# Fitting a minibinder to an Achromobacter rhodanese-like protein

A histidine sits on a loop just ahead of a helix, its ring able to offer both hydrogen bonds and a flat surface for packing. Around it lie a second histidine, an arginine and the start of the chain. This site belongs to our target, a rhodanese-like domain-containing protein from Achromobacter, possibly just one domain of it.

Target sequence: MKQISDVAVPAREAAGESGSVILDVRRRPVFEAATDQIPGSKWRDPAEAGQWLHELDPSIPTIVYCVHGHEVSQSVALTLNEAGISARYIQGGIEAWREAGLPLVNKTEGAVE

Starting minibinder, 78 residues: NFDFIKNFTWEELEEFADILREEYEKGIKLSKEEIEEIMSALDEIFKSTYKNKSKAEFKKYKKAISKVFDVLEIMEAQ

Predicted complex (target, then binder):
């Protein structure tokens, strides 16, 4: 059983990684209200982690984030690791990412996509 | 001040979530600071129970904590 500290990653370290998949695991109402995302991240409903984890490639490390890096992203990271996916959560979530001045993209502004 | 919830069992946390939802439905709002205090206390419980409780008991705590976070996140999104 991994410790929660073993699956944490600081925002700046996460931003410097290439080759990791980044998933936005904010709960659906929170994600729908949000205006921004970490560039390249895809949203996945945290309530459905047991289902969509089968879509992930186990050979590719996963980074997950929510708003503050509390229960949601920690739980998703643990669930993925129990299933054999190398997963970490961003300490402090997208808020820590924002506070560090790291790049963000508008979630809803790109409706033409 | 919400330090008192740090000693809650998973049953008490579920009851707390129900109480918070009832208060929210009555139009009672928590301040940003109050929400953050509760979230911080829940994070401590989550980490402690993950480290110190059996897998089965932790699963109960995880479910109860998630219920409290659900209500808090609804309050925060409004």
């Amino acid at each position: 059983m991994k410790q929660i500290s073993d699956v944490a990653v600081p925002a700046r370290e996460a931003a410097g990684e290439s080759g990791s998949v980044i998933l936005d695991v904010r709960r659906r109402p929170v994600f729908e209200a949000a205006t921004d995302q970490i560039p390249g991240s895809k949203w996945r409903d945290p309530a459905e982690a047991g289902q969509w984890l089968h879509e992930l490639d186990p050979s590719i490390p996963t980074i997950v984030y929510c708003v503050h890096g509390h229960e949601v992203s920690q739980s998703v990271a643990l669930t993925l690791n129990e299933a054999g996916i190398s997963a970490r959560y961003i300490q402090g979530g997208i808020e820590a990412w924002r506070e560090a001045g790291l790049p963000l993209v508008n979630k809803t502004e790109g409706a033409v996509e | 001040n919400f330090d008192f919830i740090k000693n809650f069992t998973w049953e008490e946390l579920e009851e707390f979530a129900d109480i918070l939802r009832e208060e929210y439905e009555k139009g009672i709002k928590l301040s940003k600071e109050e929400i953050e205090e509760i979230m911080s206390a829940l994070d401590e419980i989550f980490k402690s129970t993950y480290k110190n409780k059996s897998k089965a008991e932790f699963k109960k705590y995880k479910k109860a904590i998630s219920k409290v976070f659900d209500v808090l996140e609804i309050m925060e999104a409004q």

All structures and binding effects here are predictions and may be mistaken. Each variant is compared with the template, the best design so far, which at first has no reliable predicted placement on the target. Replacements are always in the binder.

## 1. K51->L/K62->L

What happens when binder lysines in helices 3 and 4, neither with established contacts, become leucines? The modelled interface deteriorates. The binder still has no dependable position, so contacts cannot explain the loss, and we cannot blame either leucine alone.

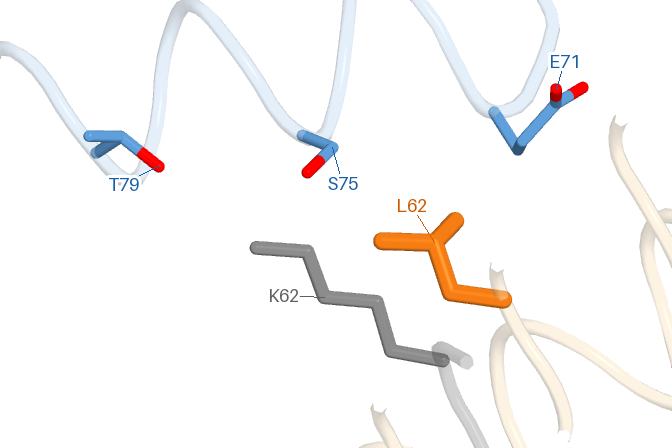
K62->L beside target E71, S75 and T79, with the old side chain gray, the new one orange and target residues blue. Only one of the repeated predictions is pictured each time, with dashes for its possible hydrogen bonds; the text follows the consensus of the predictions, so the two can differ.

## 2. K62->R

Suppose the same unplaced K62 keeps its charge as arginine? Predicted binding is essentially unchanged, and the template stays. R62 does rest against target S75, hydrogen bonding to its backbone and to the S75 and T79 side chains. Its guanidinium group suits these hydroxyls, yet brings no overall gain here.

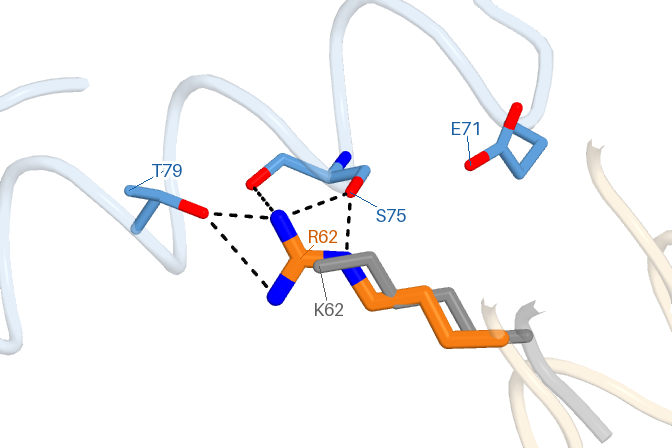
K62->R with target E71, S75 and T79.

## 3. N7->G

Does binder N7, in helix 1 and with no known partner, need a side chain? With glycine, the modelled interface holds about level. The placement remains uncertain, and the template keeps its asparagine.

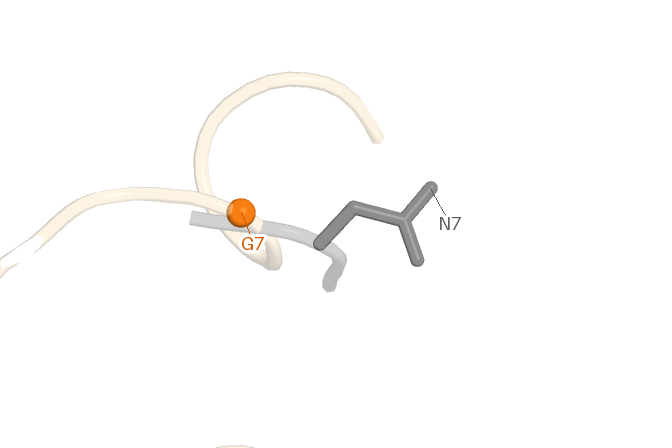
N7->G, with no target residue near enough to draw.

## 4. F46->L/F69->I

Can aliphatic side chains stand in for the binder's phenylalanines in helices 3 and 4, whose contacts are so far undefined? The pair is predicted to weaken binding. No reliable pose emerges; lost aromatic surface may matter, but the replacements cannot be separated.

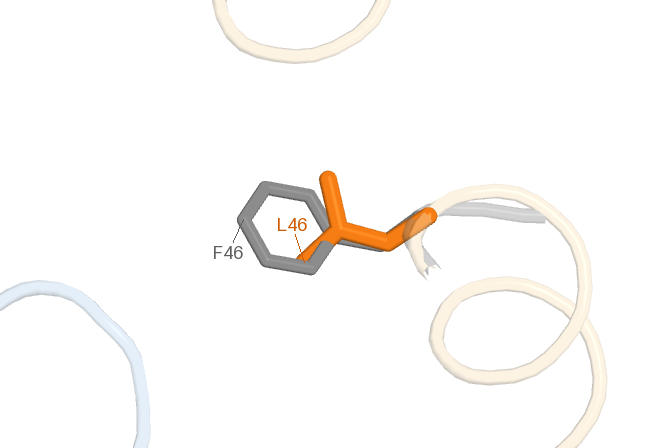
F46->L, with the old binder laid onto the new pose and no target residue near enough to draw.

## 5. E73->S

What if binder E73, in helix 4 and without an assigned partner, shrinks to serine? The modelled interface deteriorates, and docking stays unresolved. Serine gives up both charge and helix propensity, and either could contribute.

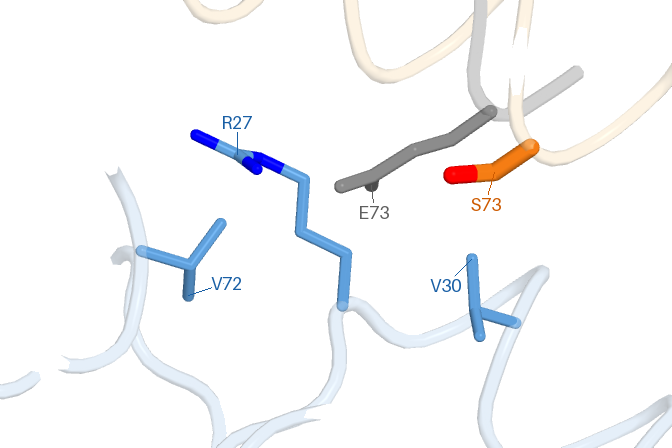
E73->S with target R27, V30 and V72.

## 6. D43->V

Would valine serve in place of binder D43, a helix 3 residue with no settled contacts yet? It is predicted to weaken binding. Valine's side chain cannot hydrogen bond, though without a trustworthy pose that explanation is a guess.

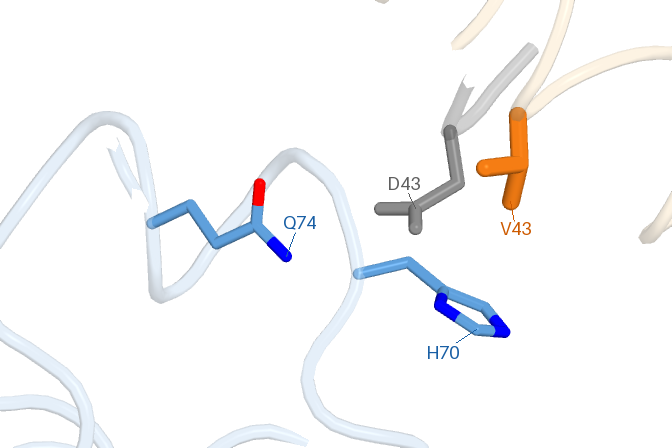
D43->V with target H70 and Q74.

## 7. K53->G

What does glycine do at binder K53, which has no established contacts and lies in the loop between helices 3 and 4? The modelled interface improves greatly, and this variant becomes the template. The binder now has a defined position, although G53 makes no lasting contact with the target. Glycine allows backbone angles that lysine disfavors, so it may help the neighboring helices settle into place.

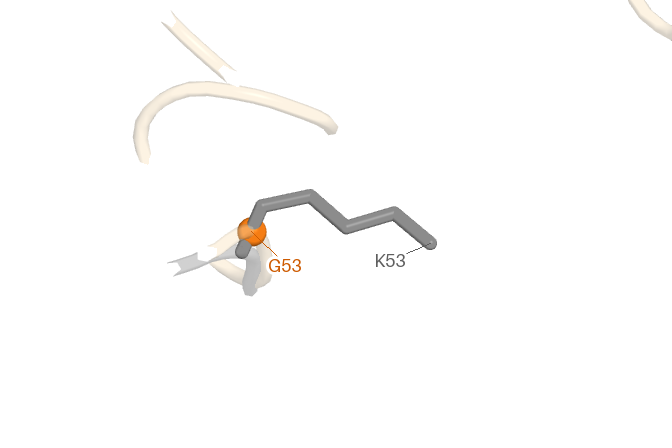
K53->G, with no target residue near enough to draw.

## 8. F69->Y/A77->V

In helix 4, binder F69 lies against target H70 and E71, while A77 just grazes A33. Is there room to enlarge both? The modelled interface deteriorates sharply. The defined pose disappears, perhaps because the added hydroxyl or the branched valine fits poorly; we cannot tell which.

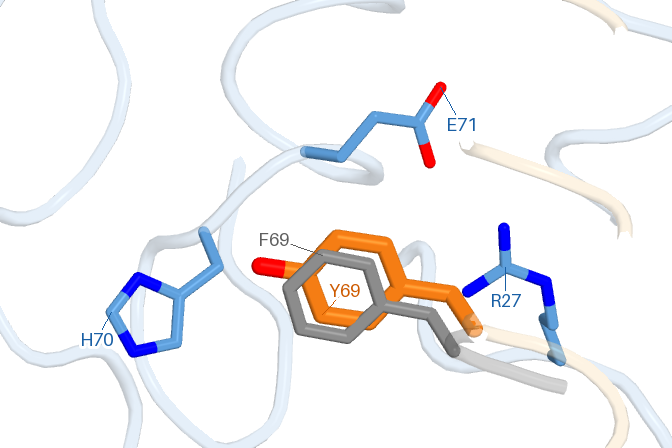
F69->Y with target R27, H70 and E71.

## 9. E73->M

Binder E73 now forms a salt bridge with target R27 and leans on V30. Can an uncharged side chain of similar length do that job? Methionine is predicted to weaken binding severely, and the pose is lost. Since serine also fared poorly, the missing negative charge is the likely common cause.

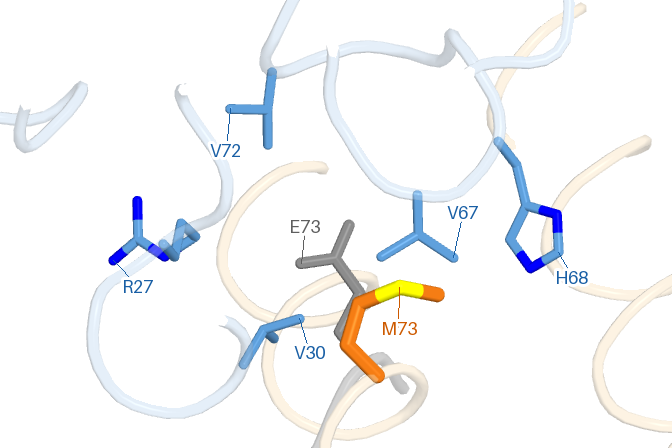
E73->M with target R27, V30, V67, H68 and V72.

## 10. D70->Q/I74->D

Binder D70 only brushes target R27, and I74 only brushes P29. What if the acid moves one turn along helix 4? Predicted binding hardly shifts, so the template stands. Q70 packs against R27 with a backbone hydrogen bond, and D74 forms a salt bridge to it, but binder E76 comes away from target H68. The gains and loss may cancel.

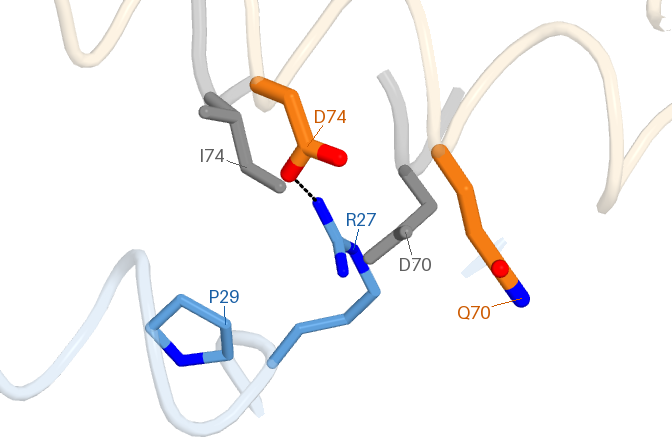
D70->Q/I74->D with target R27 and P29.

## 11. S40->E/K62->R

Binder S40, in helix 3, has no regular partner, while K62 rests on target S75. What follows when both grow? The pair is predicted to strengthen binding greatly and enters the template.

E40 hydrogen bonds to target H70. R62 bonds to S75 and T79 and forms a salt bridge with E82, while binder D70 pairs with R27. In exchange, binder M39 loses its packing and D43 its hydrogen bond at H70, and E73 leaves V30. Longer polar side chains plausibly reach partners better, but neither earns sole credit: R62 alone was neutral on the starting design.

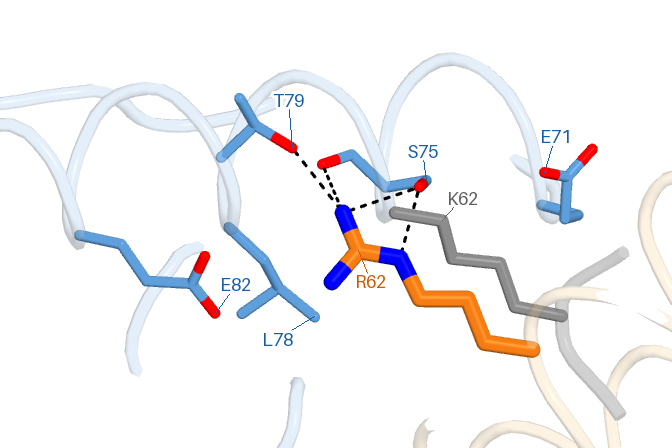
K62->R with target E71, S75, L78, T79 and E82.

## 12. F46->I

Binder F46 nestles among target I4, E71, Q74, S75 and L78. Is any hydrophobic side chain enough there? With isoleucine, the modelled interface deteriorates drastically and no reliable placement survives. A broad ring probably spans this patch as a smaller, branched side chain cannot, consistent with the loss in variant 4, which put leucine here.

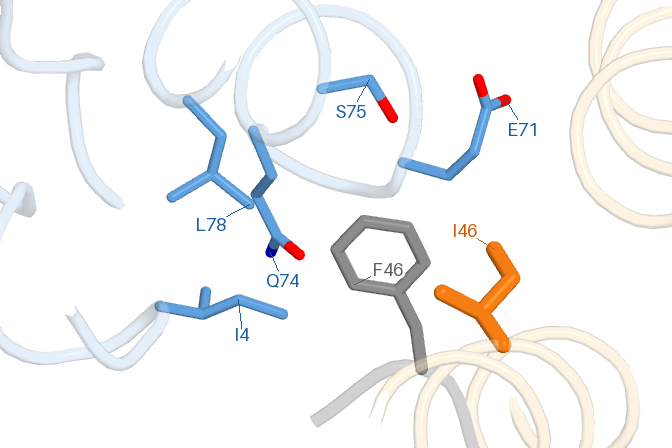
F46->I with target I4, E71, Q74, S75 and L78.

## 13. V68->A

Binder V68 sits in helix 4 without a steady hold on the target. Does trimming it matter? The modelled interface improves, and alanine joins the template. A68 has no steady contact either, but binder S66 gains a hydrogen bond to target E71 as F46 slips off S75. The effect is presumably indirect, through alanine's preference for helices or a shift in the binder's own packing.

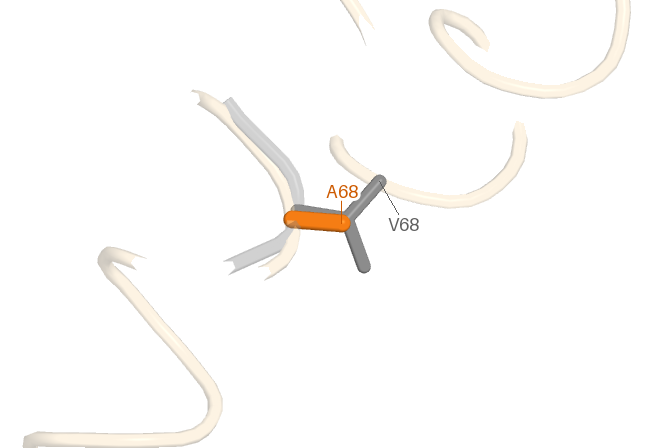
V68->A, with no target residue near enough to draw.

## 14. Y50->Q

Binder Y50, in helix 3, covers target K2, Q3, I4 and L78. How does glutamine compare? It is predicted to weaken binding substantially. Q50 hydrogen bonds to the backbone of K2 and I4 and still meets Q3 and I4, but both it and binder F46 lose L78. Binder D43 also takes over the H70 hydrogen bond from E40. The new bonds apparently cannot repay the lost aromatic packing.

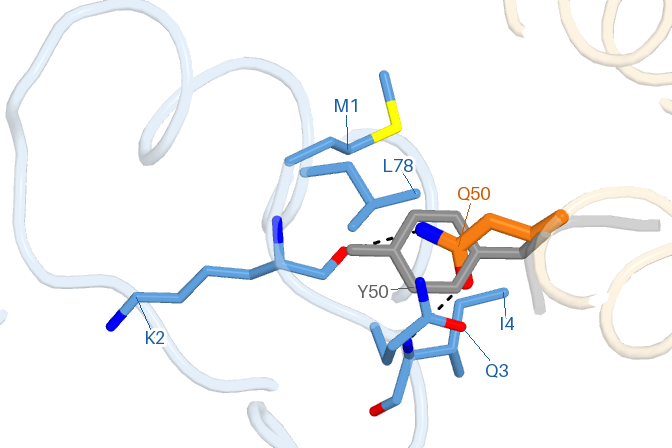
Y50->Q with target M1, K2, Q3, I4 and L78.

## 15. D43->M

Binder D43 lies against target H70 and hydrogen bonds to Q74. What would a long nonpolar side chain make of that spot? The modelled interface deteriorates markedly. M43 packs against H70 and E71, but the Q74 bond is gone, as are binder E40's bond to H70 and F46's contact with L78. As with valine, lacking a suitable polar group may be the trouble.

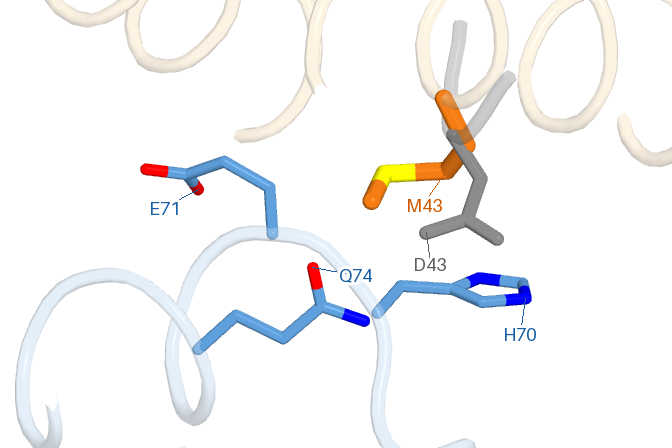
D43->M with target H70, E71 and Q74.

## 16. E73->D

Binder E73 both packs against target R27 and pairs with its charge. Does the acid's length matter? Predicted binding stays much the same, and E73 is retained. D73 keeps the salt bridge and touches V30. Elsewhere, binder F46 regains S75 and R62 pairs with E82, while D70 stops packing against R27. Set beside serine and methionine, this suggests charge matters more than length.

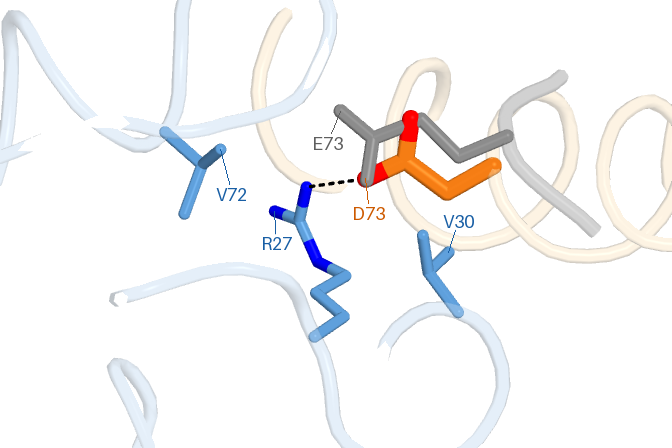
E73->D with target R27, V30 and V72.

## 17. E40->N/R62->S

Binder E40 hydrogen bonds to target H70, and R62 to S75 and T79. What happens when both are shortened? The modelled interface is about as good as before, and the template is kept. N40 scarcely reaches H70, and S62 has no lasting contact. Binder F46 trades L78 for S75, and E73 approaches the like-charged target E71. The contacts do not explain this tolerance, but those hydrogen bonds seem dispensable in this template.

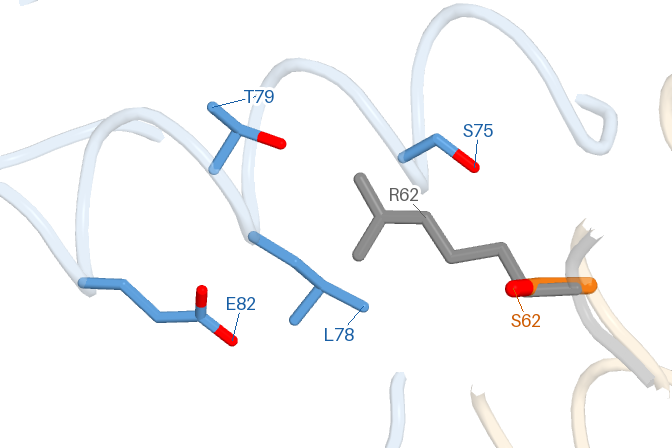
R62->S with target S75, L78, T79 and E82.

## 18. D43->T

Can a hydroxyl replace binder D43's carboxylate against target H70 and Q74? Threonine is predicted to weaken binding greatly. T43 makes only glancing contact with either, and although binder F46 picks up S75, the bonds from E40 to H70 and S66 to E71 vanish. Polarity alone seems insufficient; threonine's short, branched shape probably misplaces its hydroxyl.

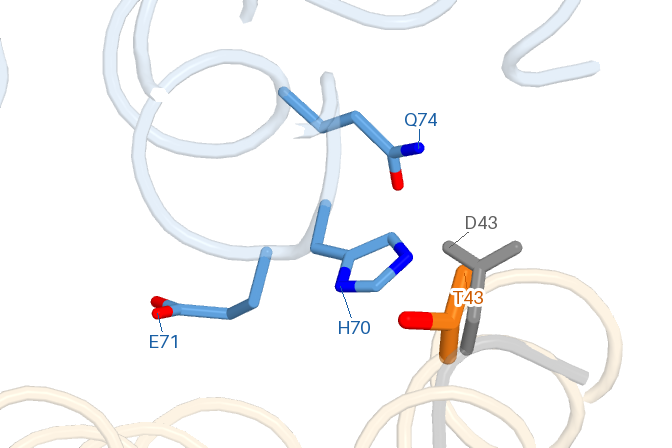
D43->T with target H70, E71 and Q74.

## 19. D43->N/D70->M

Binder D43 engages target H70 and Q74, while D70 packs against R27 and forms a salt bridge with it. What if both lose their charge? The modelled interface is roughly unchanged, and the template remains. N43 preserves both the H70 packing and the Q74 bond, and M70 still lies against R27. Binder S66 loses its backbone bond to R27, F46 gains S75, and E73 nears target E71. Position 43 therefore seems to need shape and hydrogen bonding more than charge.

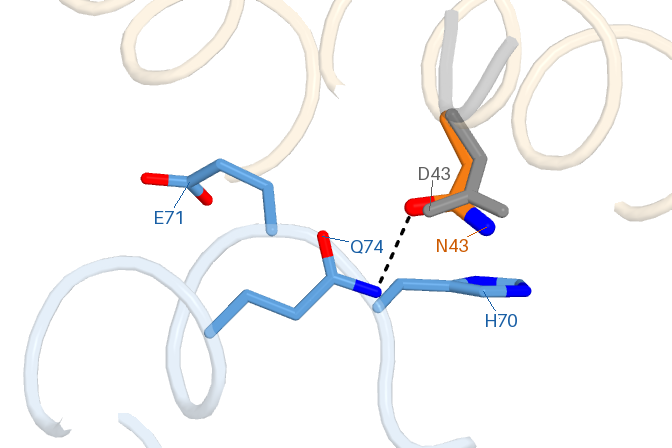
D43->N with target H70, E71 and Q74.

## What this target wants from a binder

The best design is variant 13, carrying S40->E/K53->G/K62->R/V68->A. Its modelled interface is far better than the starting one and is predicted with confidence.

Final sequence: NFDFIKNFTWEELEEFADILREEYEKGIKLSKEEIEEIMEALDEIFKSTYKNGSKAEFKKYRKAISKAFDVLEIMEAQ

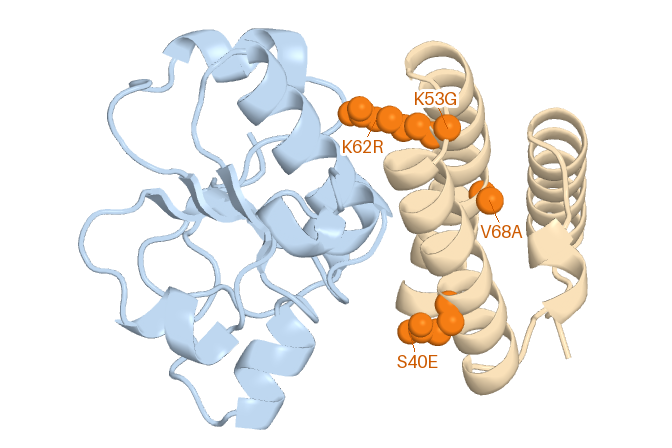
The whole final complex, with the target pale blue, the binder pale orange and side chains that differ from the start as orange spheres.

On binder helix 3, the predictions favor aromatic rings at F46 and Y50, covering target I4 and L78, with K47 and K51 resting along the start of the target chain. Position 43 suits aspartate, or apparently asparagine, lying against target H70 and bonding to Q74.

On helix 4, they favor an acid of either length at position 73, facing target R27. Binder S66 bonds to target R27 and E71, and E76 to H68, though neither was varied. F69, against target H70 and E71, seems worth keeping, but was only replaced in pairs. Binder positions 40, 62, 70 and 74 look more forgiving. Away from the contacts, the predictions favor glycine in the loop at 53 and alanine at 68.

They argue against trading away the rings at 46 and 50, removing the charge at 73, or putting a nonpolar or short, branched side chain at 43.